# A nanobody against a Collimonas MoaF-like protein

The nanobody covers a patch of β-strands and adjoining loops on a MoaF-like domain-containing protein from Collimonas. Aromatic and aliphatic side chains share this surface with acidic residues, lysines and backbone groups available for hydrogen bonding. All structures and binding effects described here come from computation, not from experiment.

Target sequence, possibly one domain of the protein: MQASAQEAAQTMAPAAVSDSAVGPSAADFPAAGKAVEVVFGDAIIDLNFRDLNTLSIYCRSGIFKGITETVQYTAVKIRPQVYMVYWHEPDSKLNVVHVEDFEHGTVHTNVAYPDGKFVHFKGSIKIVGNAK

Starting nanobody: QVQLQESGGGLVQAGGSLRLSCAASGSILSLFFVGWYRQAPGKEREQVAGILSNGLTFYADSVKGRFTISRDNDTVYLQMNSLKPEDTAVYYCAAPRDPDNMFNSEYLYWGQGTQVTVSS

Computed backbone of the complex, before any changes:
Amino acid sequence: MQASAQEAAQTMAPAAVSDSAVGPSAADFPAAGKAVEVVFGDAIIDLNFRDLNTLSIYCRSGIFKGITETVQYTAVKIRPQVYMVYWHEPDSKLNVVHVEDFEHGTVHTNVAYPDGKFVHFKGSIKIVGNAK
Amino acid sequence: QVQLQESGGGLVQAGGSLRLSCAASGSILSLFFVGWYRQAPGKEREQVAGILSNGLTFYADSVKGRFTISRDNDTVYLQMNSLKPEDTAVYYCAAPRDPDNMFNSEYLYWGQGTQVTVSS
Repeated sequence: MQASAQEAAQTMAPAAVSDSAVGPSAADFPAAGKAVEVVFGDAIIDLNFRDLNTLSIYCRSGIFKGITETVQYTAVKIRPQVYMVYWHEPDSKLNVVHVEDFEHGTVHTNVAYPDGKFVHFKGSIKIVGNAK
Repeated sequence: QVQLQESGGGLVQAGGSLRLSCAASGSILSLFFVGWYRQAPGKEREQVAGILSNGLTFYADSVKGRFTISRDNDTVYLQMNSLKPEDTAVYYCAAPRDPDNMFNSEYLYWGQGTQVTVSS
């Protein structure tokens, strides 16, 4: 394996070198490259999974209408059609964990706040098209 | 029971500025979210800006760059610059109290409103 030392050094990201057991998103994540709609109460939220790492979030309705944020996400396969999907929001400082069940069209969101508040909501989820 | 009270409205010429205030009868700091909304006669109430307890702010496209929402311990403010006649409306502040209801807009508390009139 004689890739140049410069090229090998450039491909080793600091987090990847940590040998984390949680690597990049599962390659078979059904929403990769897709636009996804989630609904919690009267909030409709567009989740654009642009690839296996980048998620663009747009709140279409409800109290947070107009909020948008782009984050780096990880999707972990729990079983076929069920994924734990999580990310940190660098602007809001929220930590979010979804359990996304594409078989039954349900999603559980868990939101941890910087001040220690921790909330959970159950909603609906569906894939609606290709990510934009 | 939280009561919200807006102030700072008035008549201003186009291009002018106003600063609105929203005070609560309880502690404003205990509110997860405070939003500014406006309603022109015969139109639906629309959101113009919001601020979360963690300091995150957001704005409607029609006011971005002209309006700034901020807060201190007791008050949420809306600084309105470069005002246009189309900004004429009654302005309301609103808040949900409980983060467990943050996806249910029927739990918003509303103020009485303050009139903003922008003449050409």

Numbering runs sequentially along each chain and follows no antibody scheme. Each candidate is made from, and compared with, the best design so far, called the parent. Edits always refer to the nanobody, whose binding loops are CDR1, CDR2 and CDR3.

## Around target F64 and D42

The first candidate, S30R/F33L/M102I, ranks worse than the starting design. In the parent's CDR1, S30 has no steady contact, while F33 rests on target I63 and F64. In CDR3, M102 lies against target F64, Y113 and F121. The candidate cannot be placed reliably, so its contacts are unknown. Removing a ring and replacing a flexible methionine with a branched isoleucine may spoil the fit around target F64, but no single edit can be blamed.

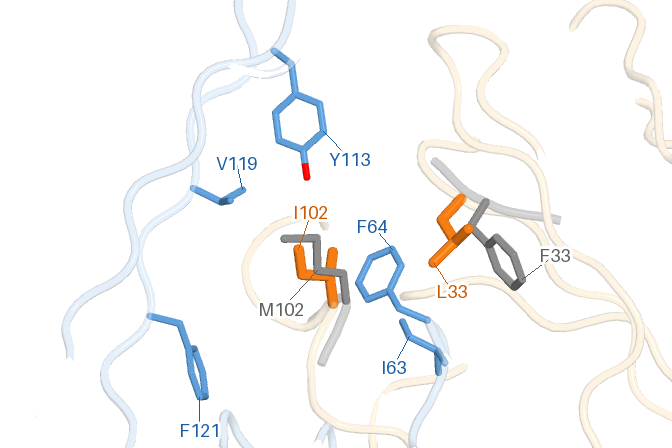
M102I and F33L near target I63, F64, Y113 and F121, with old side chains gray, new ones orange and target residues blue. Throughout, dashed lines are the polar contacts of just the one model drawn; the discussion ignores those that don't recur across predictions.

F58Y, in CDR2, is predicted to weaken binding. The parent's phenylalanine sits against target F64 and I67, whereas the tyrosine variant has no dependable binding geometry. The added hydroxyl may be hard to accommodate at the tip of a rigid ring in this spot.

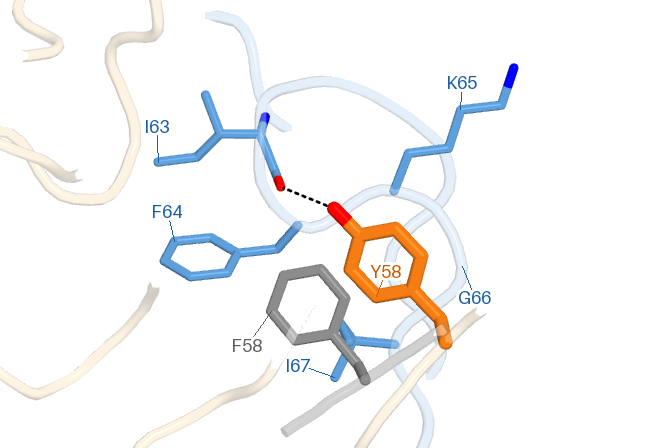
F58Y beside the target stretch from I63 to I67.

F32L/D100Y/F103G underperforms in silico. In the parent, F32 of CDR1 meets target F64 and Y113, and D100 of CDR3 only grazes target V119 and F121. Nanobody F103 nestles among target F40, A43, F64 and F121, with its backbone hydrogen-bonded to that of target D42. Glycine removes that ring and loosens the loop, a plausible cost, although the combined edits and an uncertain pose leave the cause open.

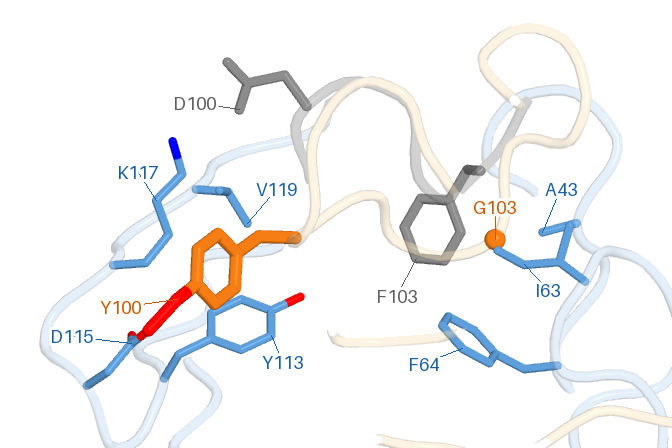
F103G and D100Y with target A43, F64, Y113, K117 and V119.

The single edit F103Y scores below the parent. Its placement on the target is unresolved. Tyrosine keeps the ring but brings a hydroxyl to a site with nonpolar neighbours, where it might lose water without finding a hydrogen-bond partner.

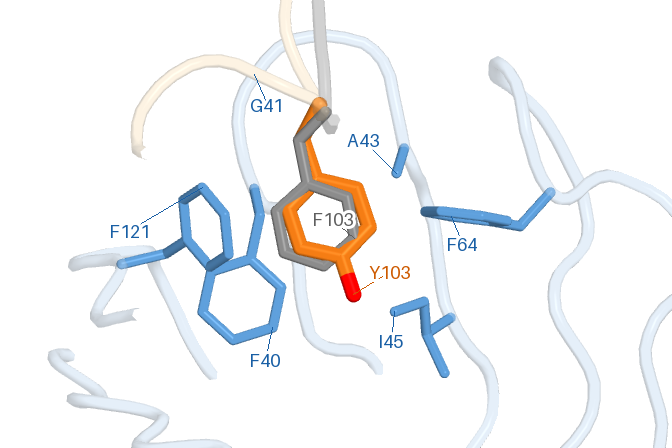
F103Y among target F40, A43, I45, F64 and F121.

F103N is also predicted to be harmful. No trustworthy pose emerges, but a small polar amide is a poor substitute for a ring against target F40 and F121. Together with the tyrosine result, this suggests that the site prefers a large, wholly nonpolar side chain.

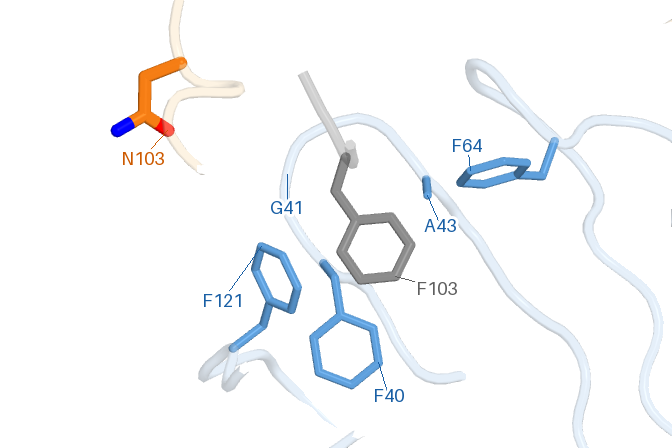
F103N, overlaid on the parent's pose, near target F40, A43, F64 and F121.

With F33W, the design ranks worse. Tryptophan enlarges the CDR1 ring that meets target I63 and F64 in the parent. The extra bulk may not fit there, though the model is too uncertain to show a clash.

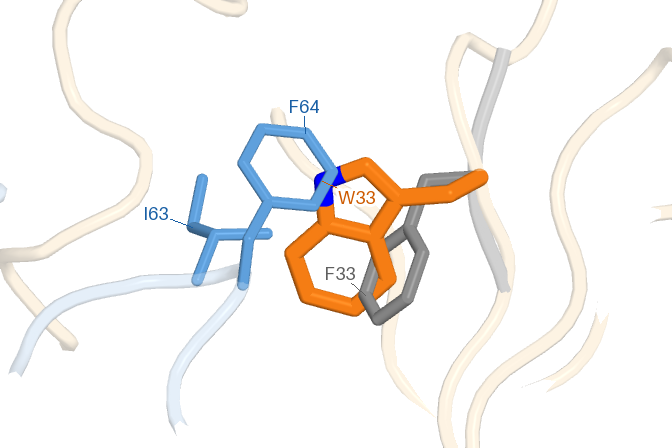
F33W, overlaid on the parent's pose, beside target I63 and F64.

F58L/F103D/S105T is predicted to weaken binding. It alters the CDR2 contact with target F64 and I67, the CDR3 ring, and nanobody S105, which hydrogen-bonds to target D42 through both backbone and side chain. The new contacts cannot be established. An aspartate among nonpolar residues and close to acidic target D42 is a likely liability, but the other edits may contribute.

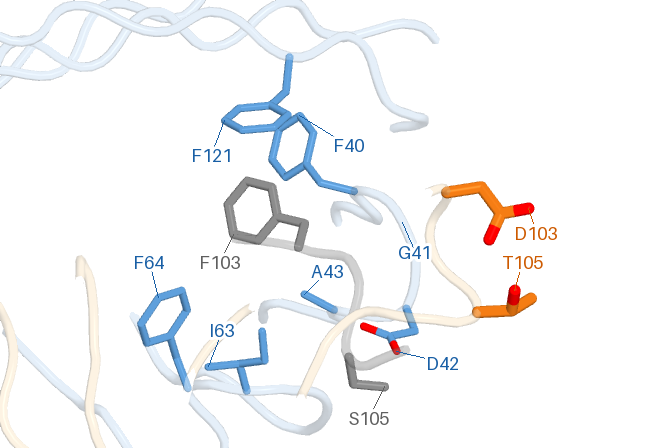
F103D and S105T, overlaid on the parent's pose, with target F40, D42, A43 and F121.

S105R on its own underperforms the parent in silico. Arginine could in principle pair with target D42, yet the candidate settles into no reliable arrangement. A short serine probably supplies a close hydrogen-bond geometry that a long charged side chain cannot reproduce. The starting design remains the parent.

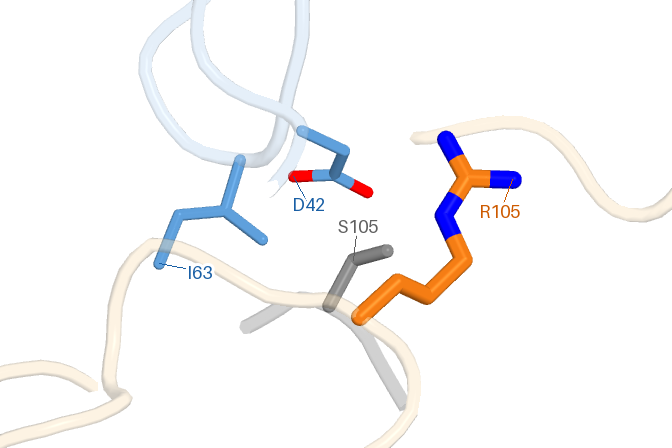
S105R near target D42 and I63.

## CDR2 and the surface from target E69 to K117

N54T/L56G/F58K ranks better and becomes the parent. Before these CDR2 edits, nanobody N54 hydrogen-bonds to the backbone of target S92, nanobody L56 leans on target D91 and S92, and nanobody F58 covers target F64 and I67. Afterwards, the threonine lies against target P114 and D115, and the glycine only brushes target D91, S92 and K93. The lysine runs along target I67 and S92 and forms salt bridges with target E69 and E89.

Lysine suits such a border, since its hydrocarbon stem can cover nonpolar surface while its tip reaches carboxylates, a charge pairing unavailable to tyrosine. Still, the gain belongs to the edits as a set, and contacts also shift elsewhere. Framework Y37 now touches target I63 and hydrogen-bonds to its backbone, while nanobody F33 loses its contact with that residue and nanobody Q47 its hydrogen bond. Framework E44 gains a salt bridge with target K65.

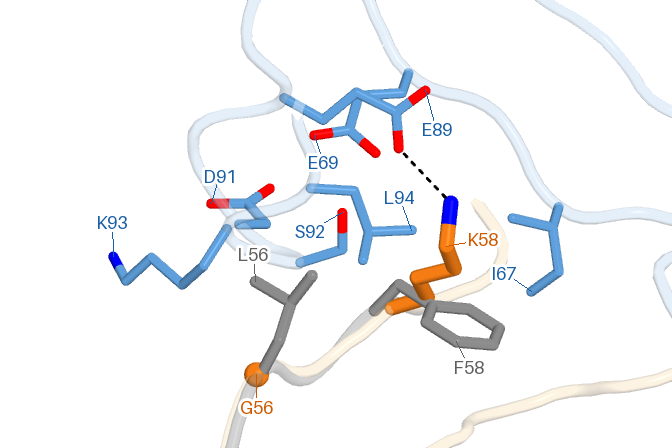
F58K and L56G, with the earlier binder overlaid on the candidate's pose, near target I67, E69, E89, D91 and S92.

S53D is predicted to be helpful and is carried forward. The parent's serine in CDR2 only skims target D115 and K117. Aspartate forms a salt bridge with that lysine, although it also sits near the like charge of target D115. The attraction apparently outweighs the repulsion.

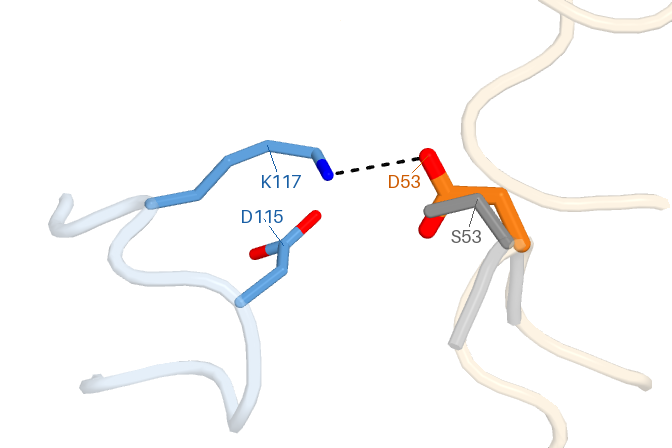
S53D beside target D115 and K117.

D53E/M102A scores far below the parent. Glutamate keeps both the bridge to target K117 and the proximity to target D115. In CDR3, methionine spans target F64 and F121, whereas alanine reaches only the former. Nanobody K58 also loses its bridge to target E69. Lost nonpolar contact is a reasonable explanation, but the longer acid could also displace CDR2, and neither edit is tested alone.

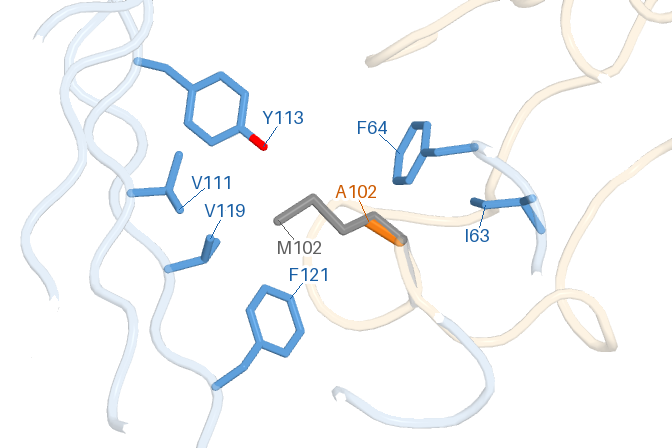
M102A among target F64, V111, Y113, V119 and F121.

## Target I63, F64 and their nonpolar neighbours

F33L/L52F outperforms the parent in silico, and both edits are kept. Leucine in CDR1 preserves the contact with target F64. In CDR2, the parent's L52 touches target S92, L94 and Y113, and the new phenylalanine retains the latter two. The contacts alone do not explain the gain. One side chain shrinks as the other grows, which may improve their joint fit. F33L also appears in the lower-ranked first candidate, so its value may depend on its companions.

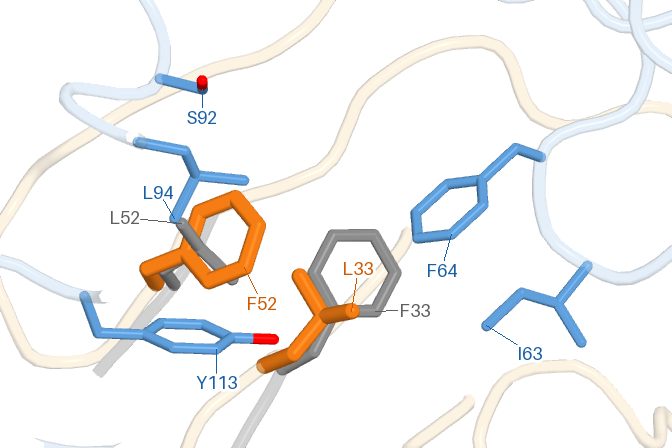
L52F and F33L with target I63, F64, S92, L94 and Y113.

P96L ranks far better and gives the next parent. Proline at this CDR3 position has no steady contact, while leucine rests against target I63. Elsewhere, nanobody F52 gains contact with target F64, and framework E46 with target K65. Nanobody Y37 stops packing against target I63, and nanobody F103 leaves target F64. Covering the isoleucine with another aliphatic side chain probably helps, and releasing proline's backbone constraint may also let the loop settle differently.

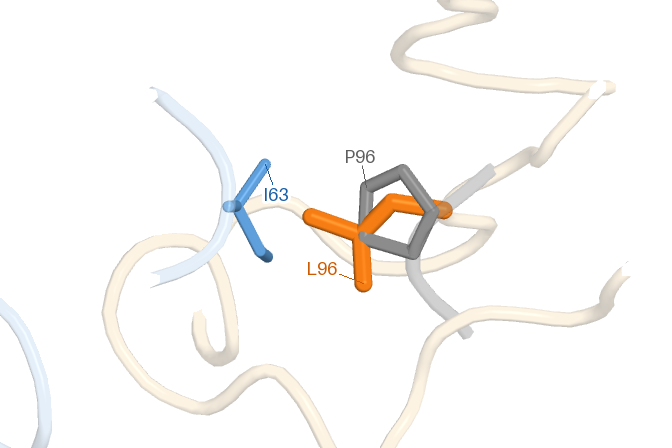
P96L next to target I63.

F103L/S105G is predicted to weaken binding greatly. The parent's F103 now sits among target F40, A43, I45 and F121, and its S105 still hydrogen-bonds to target D42. The candidate has no reliable placement. Leucine offers less nonpolar surface than the ring and glycine lacks the hydroxyl, so either loss, or both, could undermine this part of CDR3.

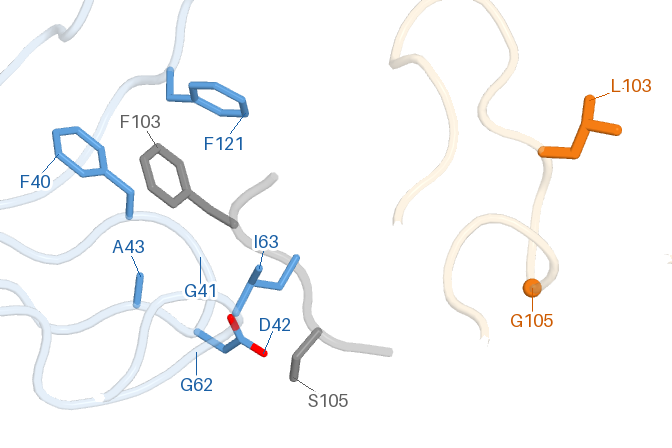
F103L and S105G, overlaid on the parent's pose, near target F40, D42, A43 and F121.

With T54S/G56L/M102P, the design ranks far worse. In the parent, T54 meets target P114 and D115, G56 lies lightly by target D91 to K93, and M102 contacts target F64 and F121. Where the replacements sit is uncertain. Serine drops a methyl group, leucine restores bulk that the altered CDR2 may no longer accept, and proline both shortens a side chain and constrains CDR3. These effects cannot be separated.

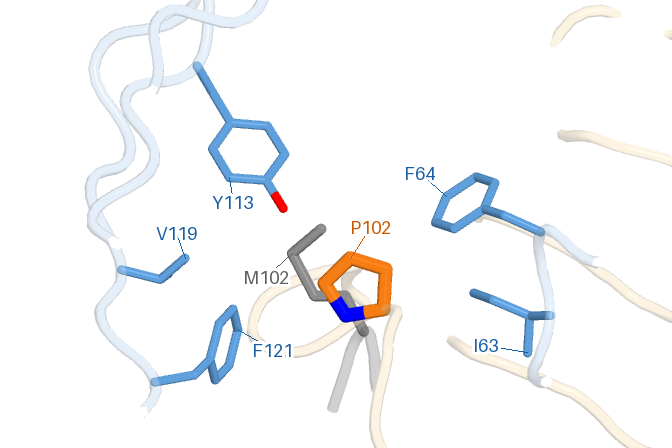
M102P with target I63, F64, Y113, V119 and F121.

## The whole interface

The best design is the P96L candidate, which carries F33L/L52F/S53D/N54T/L56G/F58K/P96L. It ranks far better than the start, and its interface is predicted with confidence.

Final nanobody: QVQLQESGGGLVQAGGSLRLSCAASGSILSLFLVGWYRQAPGKEREQVAGIFDTGGTKYADSVKGRFTISRDNDTVYLQMNSLKPEDTAVYYCAALRDPDNMFNSEYLYWGQGTQVTVSS

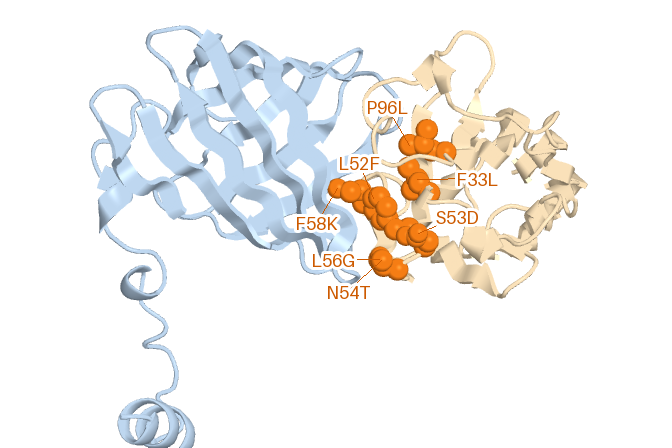
The final complex, with the target pale blue, the nanobody pale orange and side chains that differ from the start as orange spheres.

The predictions favor a nonpolar centre with closely fitted side chains. Nanobody F103 supplies a ring for target F40, A43, I45 and F121, and nanobody M102 a long, flexible chain for target F64 and F121. Leucines at nanobody positions 96 and 108 cover target I63, while the nanobody pair L33 and F52 meets target F64, the ring extending to target L94 and Y113.

Around that centre, they favor matched polar partners: a serine at nanobody position 105 for target D42, an aspartate at 53 for target K117, and a lysine at 58 for target E69 and E89, the last in company with nanobody T54 and G56. The framework adds a salt bridge to target K65 and hydrogen bonds to the backbone of target I63, K65 and T68.

The predictions argue against a polar side chain at nanobody position 103, tryptophan at 33, tyrosine at 58 and arginine at 105. Shrinking nanobody M102, or replacing F103 with leucine or glycine, also looks best avoided, although that evidence comes only from combined edits.